The starting design is a 119-residue nanobody that sits against a bacterial ArsR family transcriptional regulator, using all three CDR loops and part of its framework. All structures and binding outcomes here are computer predictions, not measurements.

Target sequence: MNQAHAAEVFRALSVPNRMHILMLLKAKGPLPVKTIAETLELTSPAVSQHLKVLRQAGLVQAERQGYFVPYAVDDHALSDCCGMLVHMCAHPGHHGKTSECACKTEAERLFHRRERLLSELHRIETELEAFREQGE

Starting nanobody: QVQLVESGGGLVQAGGSLRLSCAASGITSSIYDMGWYRQAPGKERELVAGIYVFVGDTYYADSVKGRFTISRDNAKNTVYLQMNSLKPEDTAVYYCAAKSYSGGFSQYWGQGTQVTVSS

Computed backbone of the complex, before any changes:
Amino acid sequence: MNQAHAAEVFRALSVPNRMHILMLLKAKGPLPVKTIAETLELTSPAVSQHLKVLRQAGLVQAERQGYFVPYAVDDHALSDCCGMLVHMCAHPGHHGKTSECACKTEAERLFHRRERLLSELHRIETELEAFREQGE
Amino acid sequence: QVQLVESGGGLVQAGGSLRLSCAASGITSSIYDMGWYRQAPGKERELVAGIYVFVGDTYYADSVKGRFTISRDNAKNTVYLQMNSLKPEDTAVYYCAAKSYSGGFSQYWGQGTQVTVSS
């Protein structure tokens, strides 16, 4: 993910209702506009406008499924966004000092925490696979 | 990698009831929607009813609203279609479908079960 794309993602996340939509879709899986709107007590046009912004930023996917068009979180895109934040927070300054990581919004904190947990899980799984292959 | 097994079809007189069941097995954790479709001879497959499994929202085709009820047993990954006040035009092969999302959208179908409503 380049910095220009990352800036677009953060702009998309700067509105609380768009963060609420992402959190709902992450927790409850793919949902159509009407269900999102009812759950979050928003109008369907407002949700559609938010989803358009999220889709343009690459944070959600949609595919027609007969009667409805469900929207789902793009987990790869979300993981890339969280990885950028972790990298910026952990990047040493020009004097070699590691920056303190401060997630400033609830969504930024959740994305950062999720990325750390996923990275840790991936390392553990890779180590277990390597150990299993050597022990075979 | 979802297998769907329907049951409960058969012959019934108009005004009667049937209950269809669909059990999902395999990799079911990414299933977000399950439902029923039907196909009568010479017609295209059409939606009957569905349920968004995590939120519990149900939806129905207009032709079956008030007569059919979809429900789900969370513990068994099984959905049911209770069909009441059946009409001859409800005669069709009924298919269970499951929709999943894991990095992309996928859809799975059962083999279908025949429902025949006699006059």

Residues are numbered sequentially along each chain, without an antibody numbering scheme. In CDR1, Tyr32 rests on target Pro30 and Pro70. In CDR2, Tyr52 meets target Pro32, Phe54 and Val55 lie against target Lys28, Asp57 hydrogen-bonds to target Thr35, and Tyr59 touches target Phe68. In CDR3, Lys99 reaches target Gln65, while Tyr101 and Phe105 cover the surface around target Pro30, Gln61 and Ala72. Framework Leu47 leans on target Tyr67.

Round 1 evaluates asparagine in place of Tyr32. This binder is predicted to bind far more weakly than its parent, the best design so far. It has no reliable pose, so its contacts are unknown, but a small amide probably cannot replace a ring lying against target Pro30 and Pro70.

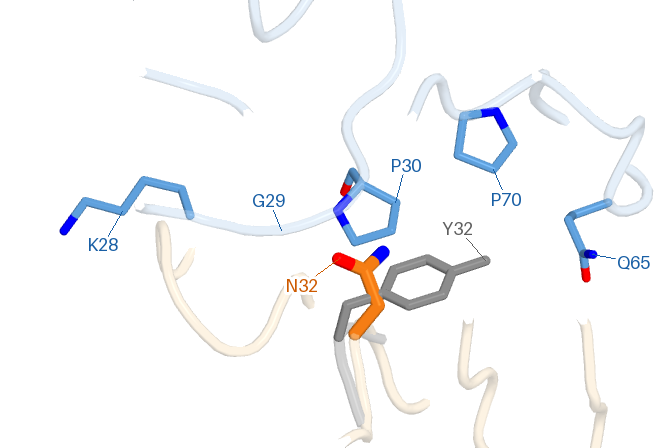
Asparagine in place of Tyr32, overlaid on the parent's pose near target Pro30 and Pro70, with the old side chain gray, the new one orange and target residues blue. These views use one predicted model apiece and draw its polar contacts as dashes; some don't hold up in repeat predictions, and the text doesn't count them.

With tryptophan in place of Tyr32 and glutamate in place of Gly103, one would expect the round 2 variant to bind much more weakly than the parent. It cannot be placed with confidence. The larger ring may crowd the target prolines, or glutamate may fit poorly where glycine only grazed target Gln61.

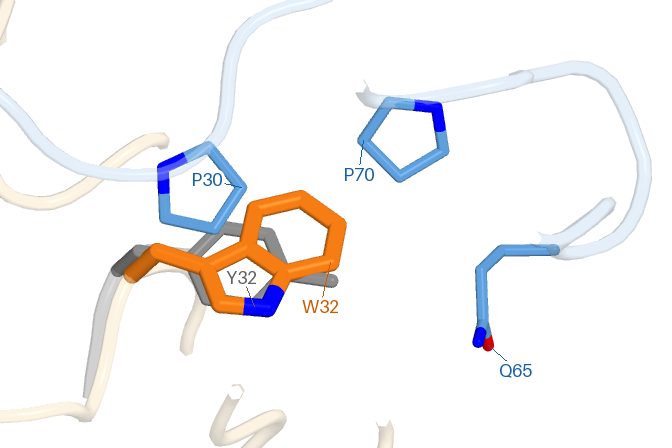
Tryptophan in place of Tyr32, with target Pro30, Gln65 and Pro70.

Round 3 puts serine in place of Phe54 and glycine in place of Tyr101, and predicted engagement fades sharply. No dependable pose emerges. In the parent, Phe54 lies along target Lys28, and Tyr101 covers target Pro30, Gln61, Ala72 and Val73. Removing both rings plausibly costs too much packing, though their shares cannot be separated.

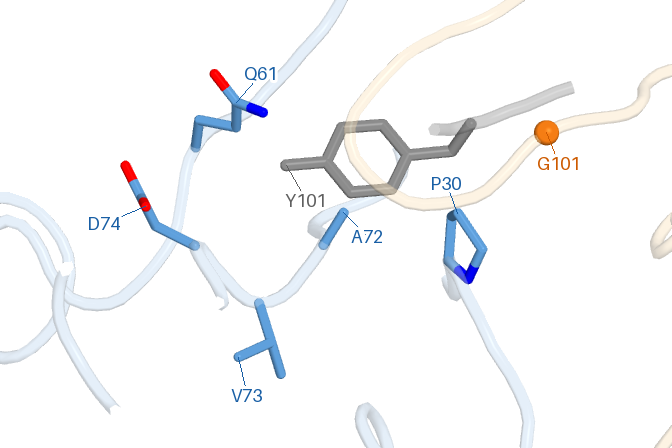
Glycine in place of Tyr101, with target Pro30, Gln61, Ala72 and Val73.

When round 4 puts valine alone in place of Tyr101, computed binding drops steeply. The pose is again uncertain. Valine cannot make the tyrosine's hydrogen bonds to target Gln61 and the Val73 backbone, and it is probably too short to fill the ring's space.

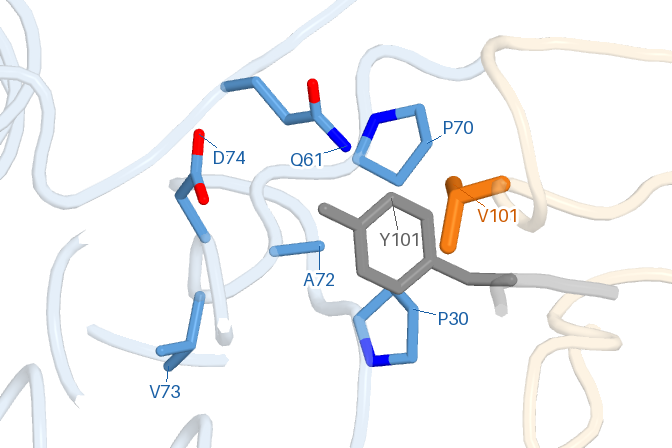
Valine in place of Tyr101, with target Pro30, Gln61, Ala72 and Val73.

For round 5, glutamine in place of Val55 and leucine in place of Lys99, the predicted verdict is a severely impaired binder. Val55 had offered a compact nonpolar surface to target Lys28 and Leu31, and Lys99 a hydrogen bond to the backbone of target Gln65. Either loss could matter, and there is no trustworthy pose to consult. The starting design remains the parent.

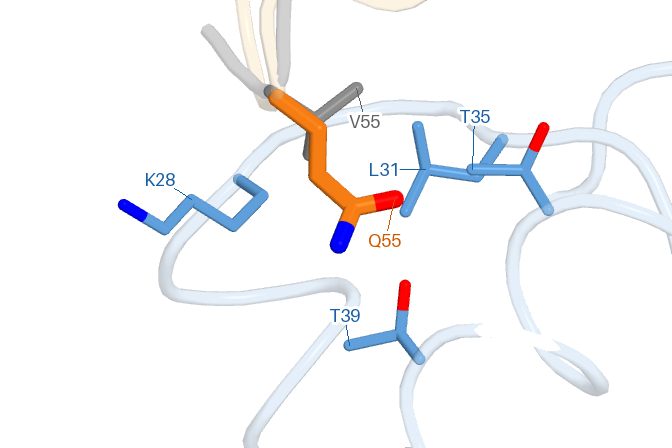
Glutamine in place of Val55, overlaid on the parent's pose near target Lys28 and Leu31.

In round 6, asparagine in place of Asp33 and tyrosine in place of Lys99 are predicted to leave the nanobody far better able to bind. Asp33 had no steady contact, whereas Asn33 touches target Phe68. Tyr99 gives up the lysine's hydrogen bond but stays against target Gln65 and also reaches Phe68. The pose shifts, and binder Tyr59 loses its packing there. Neutral side chains may suit this aromatic surface better than charged ones, although neither mutation can be credited alone. Both are carried forward.

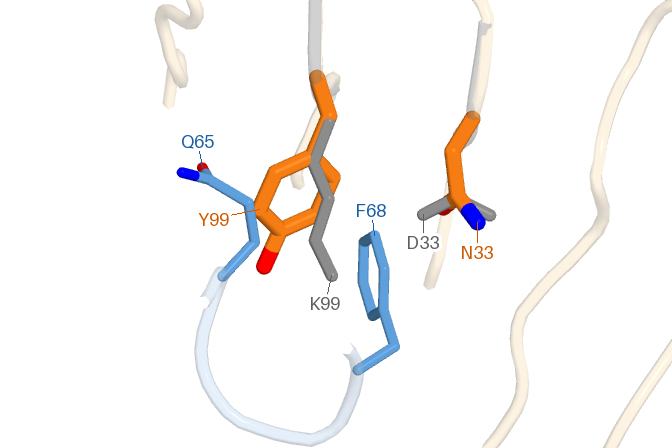
Tyrosine in place of Lys99 and asparagine in place of Asp33, with the old binder overlaid on the new pose near target Gln65 and Phe68.

Round 7 evaluates glycine in place of Ser29 and glutamine in place of Phe54. This binder is modelled as binding more strongly than the parent. Position 29 has no steady contact before or after, and Gln54 lies against target Lys28 as phenylalanine did. A polar amide may be a better neighbor for lysine, but the contacts do not explain the gain. Both mutations are kept.

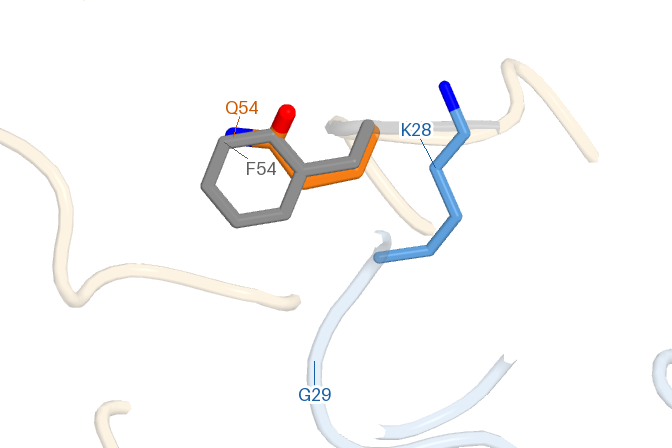
Glutamine in place of Phe54, with target Lys28 and Gly29.

With valine in place of Asp57 and arginine in place of Tyr99, one would expect the round 8 variant to bind more weakly than the parent. Valine removes a negative charge near target Glu38 and still touches Thr35, but loses the hydrogen bond to it. Arg99 hydrogen-bonds to target Gln65 but leaves Phe68, as do binder Tyr32 and Asn33, while binder Tyr59 returns. The losses may outweigh any relief from repulsion, and neither mutation is kept.

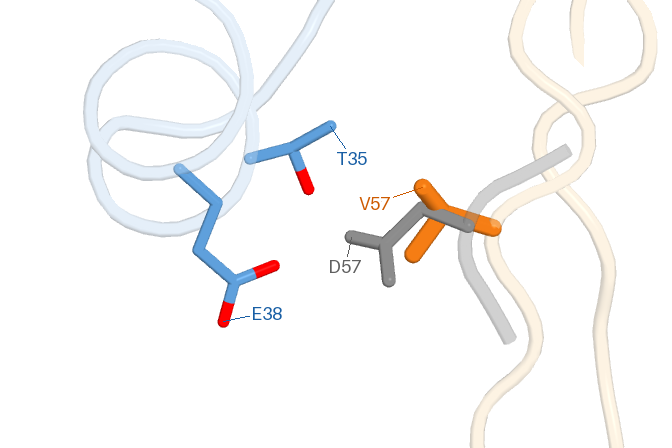
Valine in place of Asp57, with target Thr35 and Glu38.

Round 9 puts isoleucine in place of Tyr52, and modelled engagement falls away markedly. Isoleucine keeps target Pro32 but trades Leu31 for Phe68. The pose shifts, and framework Tyr37 and Arg45 of the binder lose their contacts with target Tyr67. A branched side chain seems to seat the nanobody less well than a flat ring.

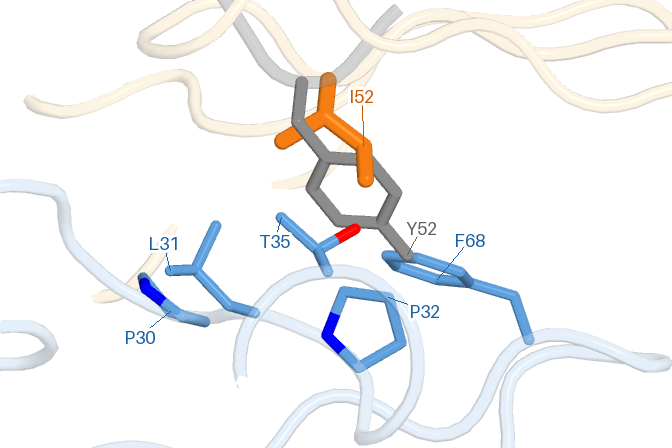
Isoleucine in place of Tyr52, with target Leu31, Pro32 and Phe68.

When round 10 puts arginine in place of Tyr108, predicted binding goes down. The tyrosine rested on target His122, whereas arginine finds no steady partner. Binder Tyr37 and Arg45 again leave target Tyr67, suggesting that this peripheral ring helps hold the overall orientation.

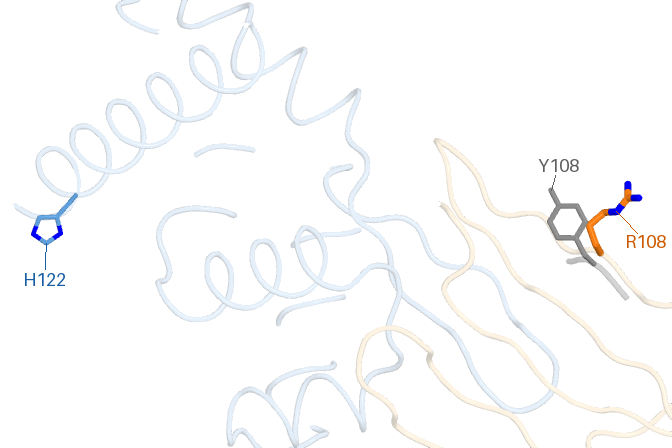
Arginine in place of Tyr108, with target His122.

For round 11, aspartate in place of Tyr52 and tryptophan in place of Tyr59, the computed verdict is a greatly impaired binder. No convincing pose is found. A short, charged side chain is probably a poor substitute for the ring against nonpolar target Leu31 and Pro32. Added bulk where Tyr59 only brushed target Phe68 may also contribute.

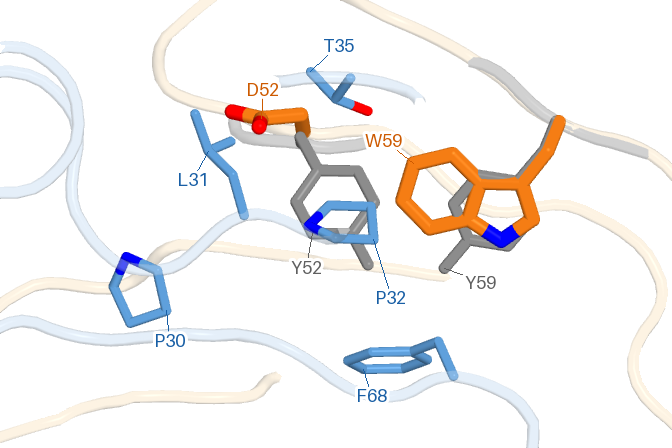
Aspartate in place of Tyr52 and tryptophan in place of Tyr59, overlaid on the parent's pose near target Leu31, Pro32 and Phe68.

In round 12, phenylalanine in place of Tyr52 is predicted to leave the nanobody better able to bind. The ring retains target Leu31 and Pro32 and adds Phe68, while a backbone hydrogen bond to target Tyr67 passes from binder Arg45 to Leu47. Without its hydroxyl, the ring presumably settles more readily into this hydrophobic patch. The variant becomes the parent.

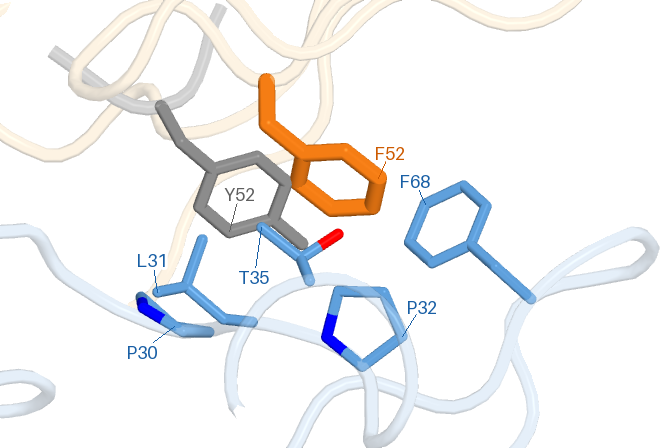
Phenylalanine in place of Tyr52, with target Leu31, Pro32 and Phe68.

Round 13 evaluates glutamate in place of Tyr32. This binder is predicted to bind far more weakly than the parent, and its pose is unresolved. The tyrosine spans target Pro30, Phe68 and Pro70, a nonpolar surface unlikely to compensate a carboxylate for leaving water.

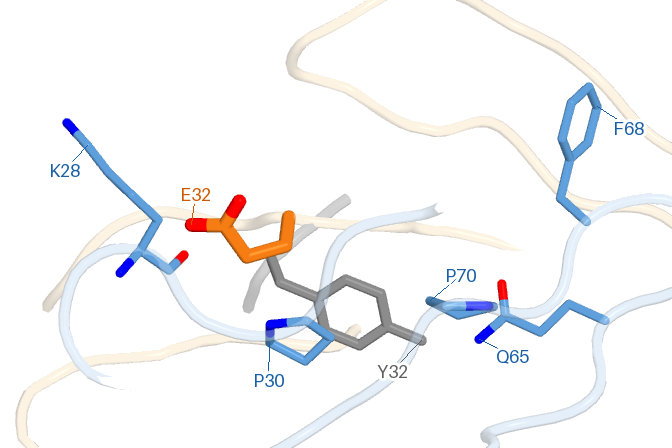
Glutamate in place of Tyr32, with target Pro30, Phe68 and Pro70.

With leucine in place of Gln54 and phenylalanine in place of Tyr101, one would expect the round 14 variant to bind about as tightly as the parent. Leu54 still touches target Lys28. Phe101 keeps the packing against target Pro30, Gln61 and Ala72 but loses the hydrogen bonds to Gln61 and Val73. Alongside round 4, this suggests that the ring matters more than its hydroxyl, although the paired mutations could offset each other. The parent is retained.

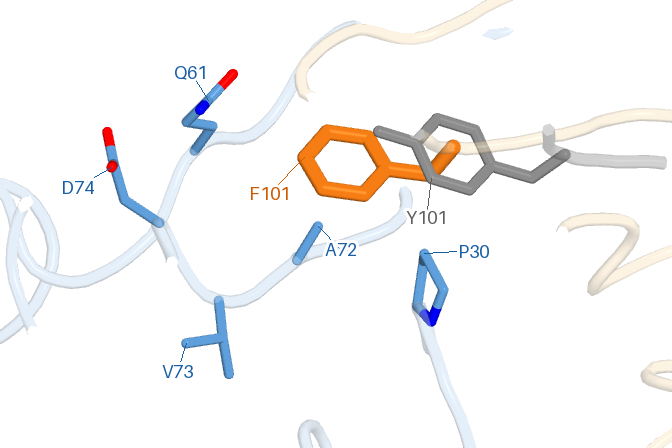
Phenylalanine in place of Tyr101, with target Pro30, Gln61, Ala72 and Val73.

Round 15 puts glutamate in place of Gln54 and tryptophan in place of Val55, and predicted engagement weakens greatly. Glu54 touches target Lys28 without forming a salt bridge. Trp55 keeps target Lys28 but exchanges Leu31 for Thr39, and binder Asp57 loses its packing against target Thr35. The indole may be too bulky here, though its effect is not isolated. Neither mutation is kept.

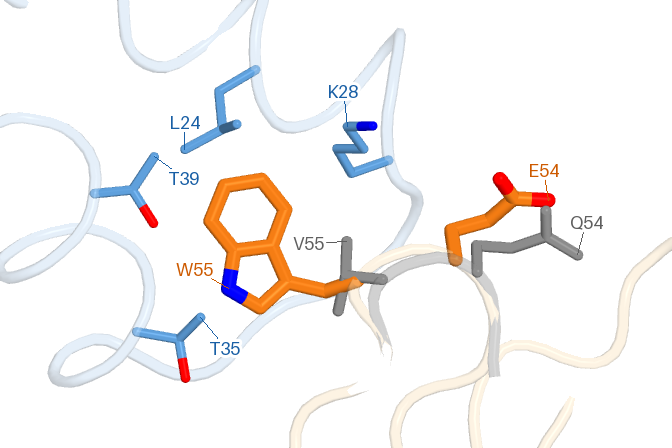
Tryptophan in place of Val55 and glutamate in place of Gln54, with the old binder overlaid on the new pose near target Lys28, Thr35 and Thr39.

The best design overall comes from round 12 and is predicted, with a confident pose, to bind far more strongly than the starting nanobody. It carries the new residues Gly29, Asn33, Phe52, Gln54 and Tyr99.

Final nanobody: QVQLVESGGGLVQAGGSLRLSCAASGITGSIYNMGWYRQAPGKERELVAGIFVQVGDTYYADSVKGRFTISRDNAKNTVYLQMNSLKPEDTAVYYCAAYSYSGGFSQYWGQGTQVTVSS

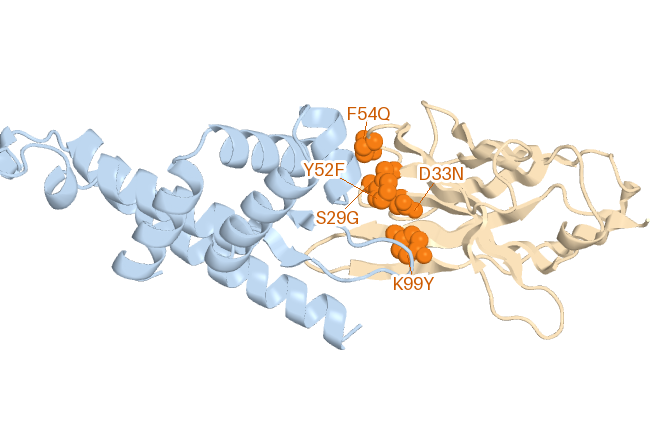
The final complex, with the target pale blue, the binder pale orange and side chains that differ from the start as orange spheres.

Against this target, the predictions favor aromatic rings over the surface formed by target Pro30, Leu31, Pro32, Phe68, Pro70 and Ala72. On the binder, that means tyrosine at 32, phenylalanine at 52, tyrosine or phenylalanine at 101, and Tyr99 together with Asn33. Binder Phe105 also makes broad contact, and framework Tyr37 and Leu47 meet target Tyr67, though none of these is varied.

At the binder's edges, the predictions favor keeping Tyr108 and, on the weaker evidence of paired mutations, a compact Val55 and a hydrogen-bonding Asp57. Position 54 appears to accept glutamine or leucine. They disfavor replacing the rings at 32, 52 and 101 with small, branched or, at 32 and 52, acidic side chains. Extra bulk also warrants caution, since every variant that introduces tryptophan, always alongside another mutation, is predicted to bind far more weakly.